# A nanobody against serine acetyltransferase

The surface this binder covers on serine acetyltransferase from Enterococcus faecium is largely helical, with adjoining loops, and mixes hydrophobic side chains with charged ones.

Target sequence: MINDMEVTKLMALRNRYALNIVDNCTRKIAKILGCCIGKGAQIGNSVEFVHNSVGTVIHSDTILEDGVKVYQNVTCG

Starting nanobody: QVQLQESGGGSVQAGGSLRLSCVASGSISSILSMDWYRQAPGKQRELVAGIDSFGPPVYGDFVKGRFTISRDNAKNTVYLQMDSLKPEDTAVYYCAALAVEYYYDYPDYWGHGTQVTVSS

Backbone model:
Amino acid sequence: MINDMEVTKLMALRNRYALNIVDNCTRKIAKILGCCIGKGAQIGNSVEFVHNSVGTVIHSDTILEDGVKVYQNVTCG
Amino acid sequence: QVQLQESGGGSVQAGGSLRLSCVASGSISSILSMDWYRQAPGKQRELVAGIDSFGPPVYGDFVKGRFTISRDNAKNTVYLQMDSLKPEDTAVYYCAALAVEYYYDYPDYWGHGTQVTVSS
């Protein structure tokens, strides 16, 4: 399992369970890994967070459609 | 590339217990979570429980502490211990696996389902 995929896997779990506790926990772990994801951000099912998208901030009203790739140091708002 | 086989279903009186098992085979290293869903006639399929490598088990609201999901990684098996069963728990229970495969394909694998019937 590649360490570079942890944020990608966290967001897949967030979408799978669609529960507030999972949403909060997965976003908290992503933030610790360097990727800030706002509550309410809509993340597609095949979005890739390249190298855990370190330094990225995704605003709460952002929509990332299926298949989007998010690299490092991205700001979505 | 992942095969799931459920077992342990059957009939039981209200208040009774059942233990479901799901054995995964094939490309099991790609599995991110293993879950139990259920579907009663005329109703939508609903999450019963899920388990993954990141956090504690997840349960549907209706479970209320009555069911416990657990995992035996050595056997690639996930269990659902169902206690204090009620007639409304009657459903086909499905094992499901979410995988993250090469190029971030997220295939969803399903078992055949096992019938659980709870008599009043």
């Amino acid at each position: 399992m590649i360490n570079d995929m942890e944020v990608t896997k966290l967001m897949a779990l967030r979408n799978r369970y669609a529960l507030n506790i999972v949403d909060n926990c997965t976003r908290k772990i992503a933030k610790i890994l360097g990727c800030c994801i706002g509550k309410g951000a809509q993340i597609g099912n095949s979005v890739e967070f390249v190298h855990n998208s370190v330094g990225t901030v995704i605003h709460s009203d952002t929509i990332l459609e299926d298949g989007v790739k998010v690299y490092q140091n991205v700001t979505c708002g | 590339q992942v095969q799931l086989q459920e077992s342990g279903g059957g009939s039981v009186q209200a208040g009774g217990s059942l233990r479901l098992s799901c054995v995964a085979s094939g490309s099991i290293s790609s599995i991110l979570s293993m879950d139990w869903y259920r579907q009663a006639p005329g109703k939508q399929r609903e999450l019963v429980a899920g388990i993954d490598s990141f956090g504690p088990p997840v349960y549907g609201d209706f479970v209320k502490g009555r069911f416990t999901i657990s995992r035996d990684n050595a056997k690639n098996t996930v269990y659902l211990q169902m206690d204090s069963l009620k007639p409304e728990d009657t459903a086909v229970y499905y094992c499901a696996a979410l995988a993250v495969e090469y190029y971030y394909d997220y295939p969803d694998y399903w078992g055949h389902g096992t019938q659980v019937t709870v008599s009043s």

On the target, the helices contribute T8, K9, L10, A12, L13, R16, I21, V22, C25 and I29, and the loops include M5, E6, Y17, L19 and E48. Numbering is sequential along each chain, with no antibody scheme.

All structures and binding effects here are model predictions, and experiments might show otherwise. Edits are always in the binder, and each mutant is built on and compared with the baseline, the best design so far.

## The three binding loops

The S33->A/Y104->D/Y106->I form of the binder is predicted to grip the target less tightly. It removes a CDR1 hydroxyl and two CDR3 rings. Neither it nor the starting design settles into a reliable pose, so contacts cannot explain the difference.

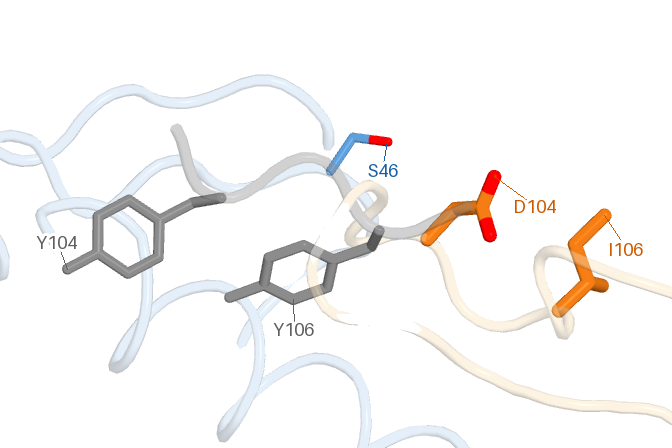
Y106->I and Y104->D near target S46, with the starting binder laid onto the mutant's pose; old side chains are gray, new ones orange and target residues blue. The close-ups each come from a single predicted structure, whose polar contacts are dashed; a bond that most other predictions lack is treated as absent in the text.

D35->Y/L98->V/D108->H seems, in the model, to hurt binding. Two acids disappear, from CDR1 and CDR3, and a CDR3 leucine shrinks, but the placement remains too uncertain to interpret.

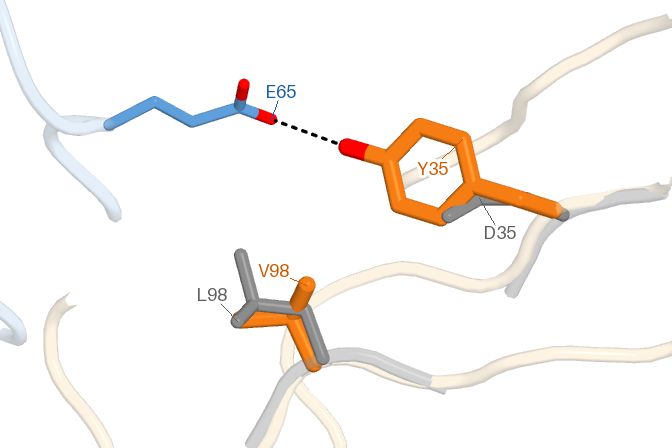
D35->Y and L98->V near target E65, with the starting binder laid onto the mutant's pose.

For L98->F alone, the prediction is a binder likely looser than the baseline. An aromatic ring here in CDR3 is not enough to establish a pose.

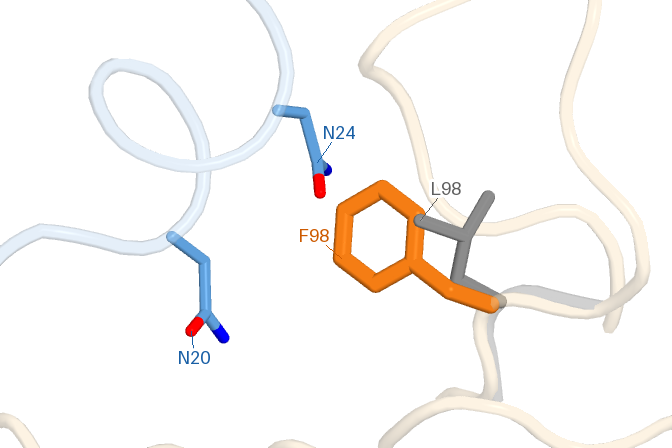
L98->F near target N20 and N24, with the starting binder laid onto the mutant's pose.

Modeled next is G50->Q, which appears to impair binding. It gives a CDR2 glycine a polar side chain, again without dependable contacts to explain the result. The starting design remains the baseline.

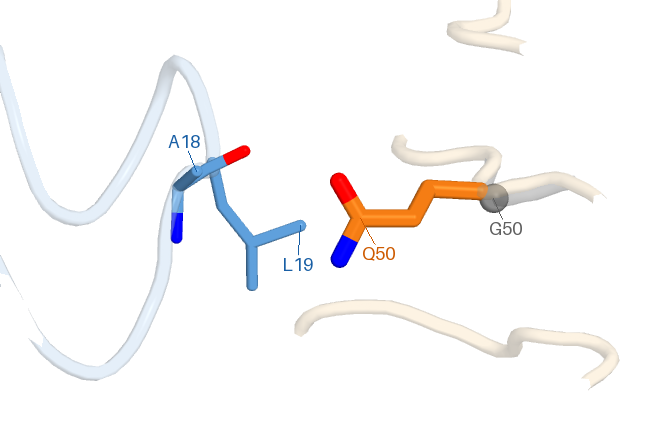
G50->Q near target A18 and L19, with the starting binder laid onto the mutant's pose.

With S33->A/D52->F/L98->F, the binder is predicted to hold the target far more firmly. A definite pose emerges. Binder A33 rests against target Y17, binder F52 against target L13, Y17 and V22, and binder F98 against target A12, L13 and R16.

Replacing a hydroxyl and an acid with nonpolar groups plausibly suits this hydrophobic patch, since polar groups are costly to bury without partners. L98->F did not help alone, and the other two edits are not isolated, so the credit belongs to the combination. It becomes the baseline.

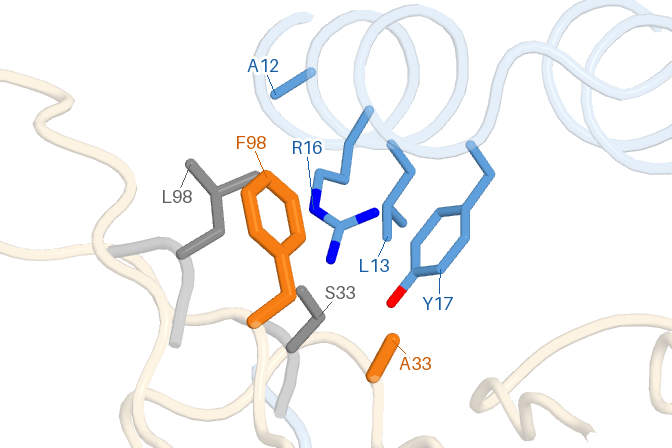
L98->F and S33->A with target A12, L13, R16 and Y17.

## CDR side chains along the helical face

The I28->E/F52->L/F98->N form is predicted to grip far less tightly. Binder I28 only grazed target M1, whereas F52 and F98 both covered target L13. The pose becomes uncertain, plausibly because both rings are gone, though the edits cannot be separated.

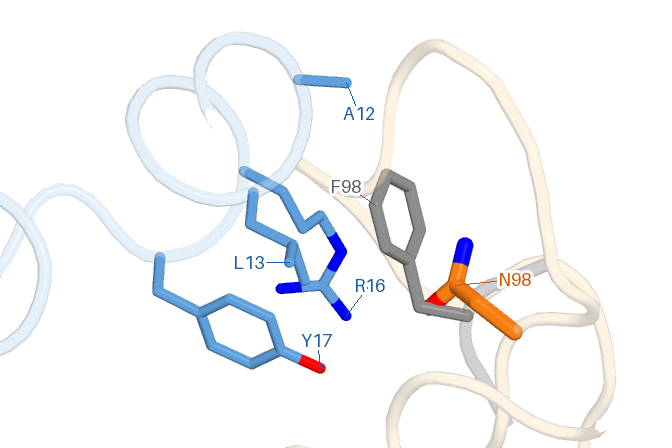
F98->N with target A12, L13, R16 and Y17, the mutant laid onto the baseline pose.

S30->R/F54->V/Y104->I seems to hurt computed binding badly, leaving no reliable pose. Binder S30 merely brushed target N3, but binder F54 spanned target L10, L13, C25, T26 and I29, and binder Y104 lay against target T8 and E48. Smaller, branched side chains probably cannot cover the same ground.

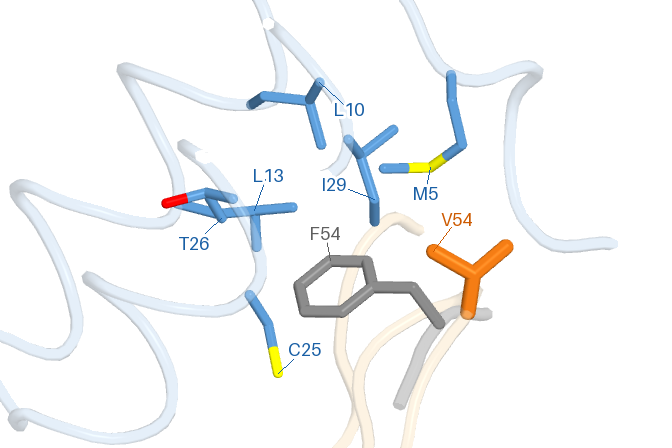
F54->V with target M5, L10, L13, C25, T26 and I29, the mutant laid onto the baseline pose.

For F98->L/Y106->F/P107->K, the prediction is a binder much looser than the baseline. Binder L98 keeps target R16 but no longer reaches A12 or L13. Binder F106 adds target K9 to its contact with A12, and position 107 has no lasting contact either way. Elsewhere, binder L32, S53 and P56 lose target L13, I2 and I21, respectively. Thinner packing around target L13 is a likely cause.

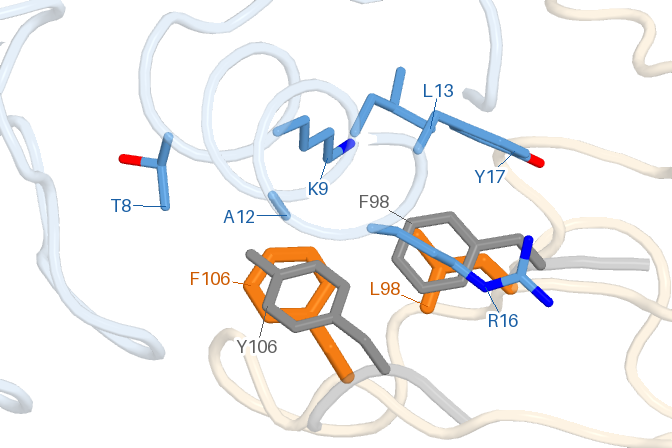
F98->L and Y106->F with target T8, K9, A12, L13, R16 and Y17.

The modeled S53->T/F98->K/V100->L mutant appears to impair binding severely. Binder S53 had packed against target I2, and binder V100 against target K9, but no clear pose survives. Lysine at 98 would put a positive charge beside target R16 and remove the ring from L13, either of which could contribute.

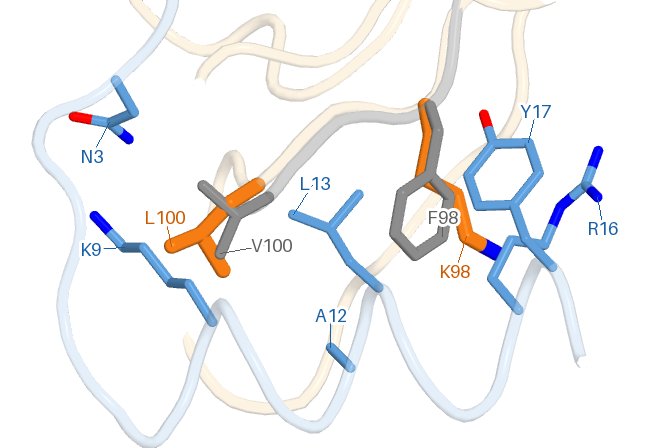
F98->K and V100->L with target N3, K9, A12, L13, R16 and Y17, the mutant laid onto the baseline pose.

## Binder position 35 and the CDR2 and CDR3 contacts

With D35->L, the binder is expected to hold the target far less firmly. This CDR1 aspartate packed against target Y17 and hydrogen-bonded to it. Leucine is similar in size but cannot make that bond, which may be why the pose dissolves.

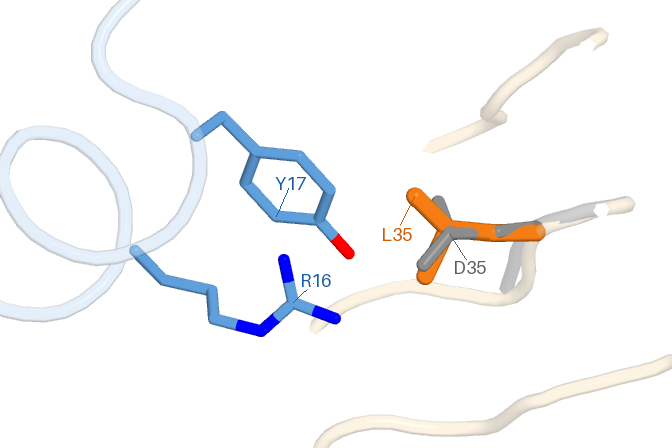
D35->L with target R16 and Y17, the mutant laid onto the baseline pose.

The Y106->F form is predicted to grip more tightly. The CDR3 ring keeps target A12 and gains K9, although binder S53 loses target I2. Without its hydroxyl, the ring may sit more comfortably against the hydrocarbon stem of the lysine. This edit joins the baseline, and its benefit suggests that it was not at fault in F98->L/Y106->F/P107->K.

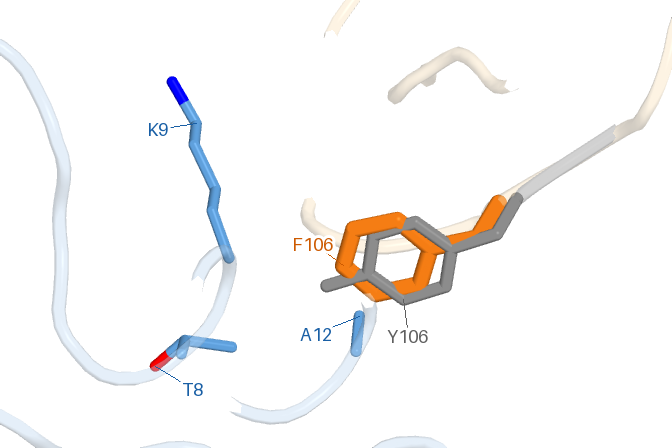
Y106->F with target T8, K9 and A12.

F52->Y/S53->I/Y104->N seems to hurt predicted binding greatly, and the placement becomes unreliable. Binder F52 lay among target L13, Y17 and V22, where an added hydroxyl may fit poorly. Binder S53 only skimmed target M1 and M5, while binder Y104 hydrogen-bonded to target E6 and packed against T8 and E48. Any of the three edits could be responsible.

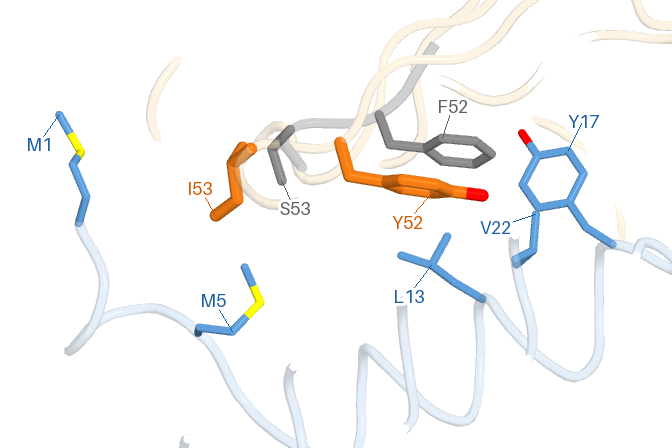
F52->Y and S53->I with target M1, M5, L13, Y17 and V22.

For D35->S, the prediction is a binder far looser than the baseline, without a settled pose. Serine is polar but may be too short to replace the aspartate's bond to target Y17. In this baseline, neither substitute for aspartate works alone.

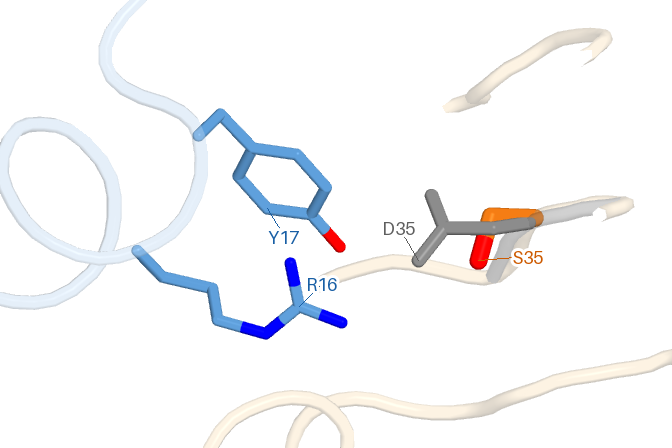
D35->S with target R16 and Y17, the mutant laid onto the baseline pose.

When D35->S/P56->F/P107->K is modeled, it appears to enhance binding. Binder S35 hardly reaches target Y17, and binder K107 makes no steady contact. In CDR2, however, F56 keeps the proline's contact with target I21 and adds C25.

The interface also shifts. Binder F98 gains target Y17, binder Y103 hydrogen-bonds to target E48, and binder Y104 packs against target E6. Binder F54, V58 and V100 give up packing against target T26, I21 and K9, respectively.

An edit that is costly alone can thus belong to a better design. The new ring plausibly compensates, although P56->F is not separated from P107->K. All three edits carry forward.

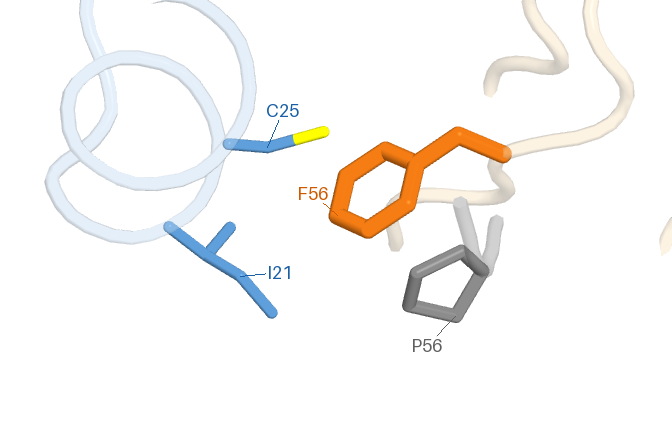
P56->F with target I21 and C25.

## Around target R16, Y17 and K9

With D108->N, the binder is predicted to hold the target far less firmly. This CDR3 aspartate formed a salt bridge with target R16. Asparagine keeps nearly the same shape without the charge, so the loss of a clear pose suggests that the charge pairing matters.

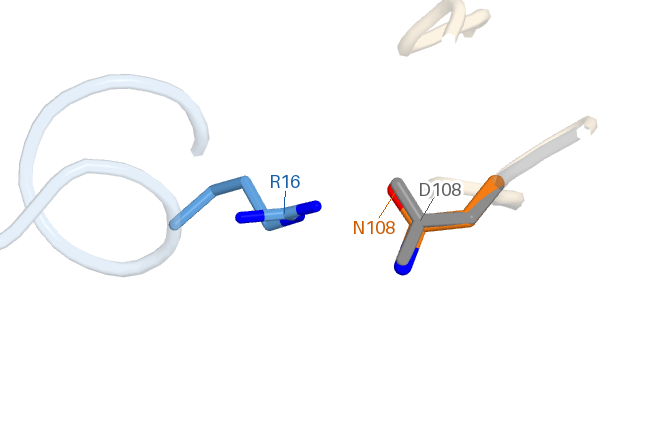
D108->N with target R16, the mutant laid onto the baseline pose.

The F52->M/V100->A/K107->Y form is expected to grip less tightly. Binder M52 retains target Y17 but loses L13 and V22. Position 100 still brushes target K9, and 107 still lacks a steady partner. Binder F54 and Y104 gain target T26 and K9, respectively, but binder Y103 loses its bond to target E48. Flexible methionine may fill the hydrophobic patch less well than a ring.

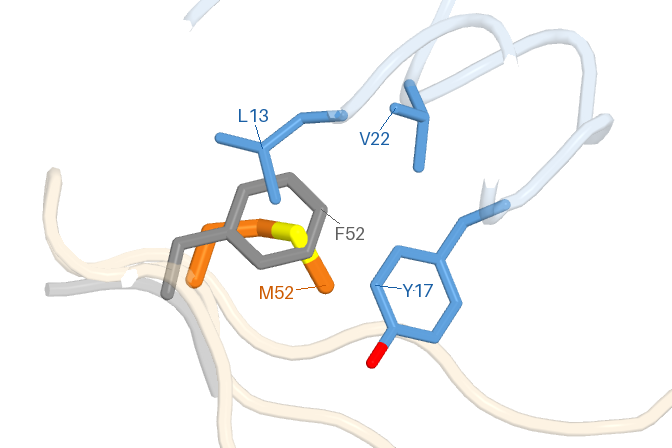
F52->M with target L13, Y17 and V22.

V100->G seems, by the model, to hurt binding. The valine's light touch on target K9 disappears, as does the packing of binder Y104 against target E6. Glycine may make CDR3 more flexible, disturbing contacts beyond its own.

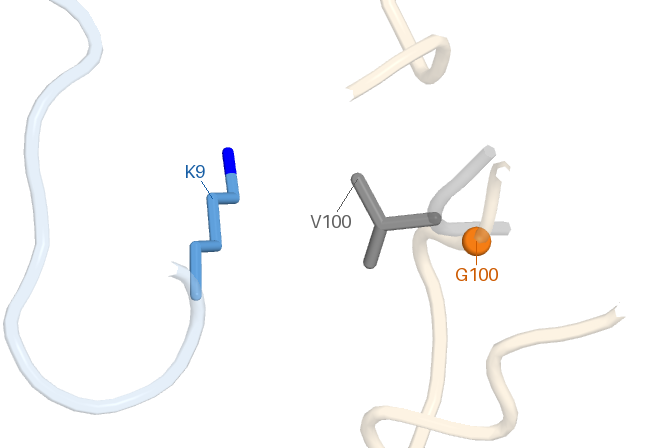
V100->G with target K9.

## The whole interface

The best design carries S33->A/D35->S/D52->F/P56->F/L98->F/Y106->F/P107->K. It has a confidently modeled interface and is predicted to bind far better than the start.

Final sequence: QVQLQESGGGSVQAGGSLRLSCVASGSISSILAMSWYRQAPGKQRELVAGIFSFGFPVYGDFVKGRFTISRDNAKNTVYLQMDSLKPEDTAVYYCAAFAVEYYYDFKDYWGHGTQVTVSS

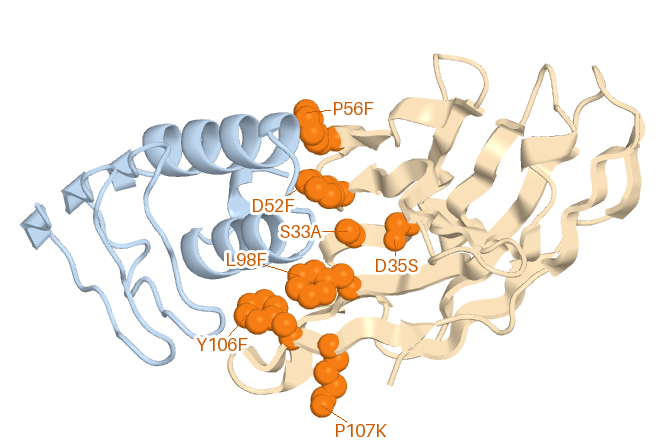
The final complex, with the target pale blue, the binder pale orange and side chains that differ from the start as orange spheres.

The predictions favor broad aromatic coverage of this target's hydrophobic face. Binder F52, F54 and F98 converge on target L13, supported by binder L32, while small binder A33 fits against target Y17. Binder F56 and V58 extend the coverage to target I21, C25 and L19. At binder 106, phenylalanine is preferred to tyrosine against target K9 and A12.

The target's charges are best met by polar partners. Binder D108 pairs with target R16, which also hydrogen-bonds to framework Y37, and binder Y103 and Y104 hydrogen-bond to target E48 and E6, respectively.

The predictions discourage neutralizing binder D108, putting glycine at 100, or replacing D35 without other changes. Every mutant that replaces an established phenylalanine at 52, 54 or 98 also fares worse, although each carries other edits too.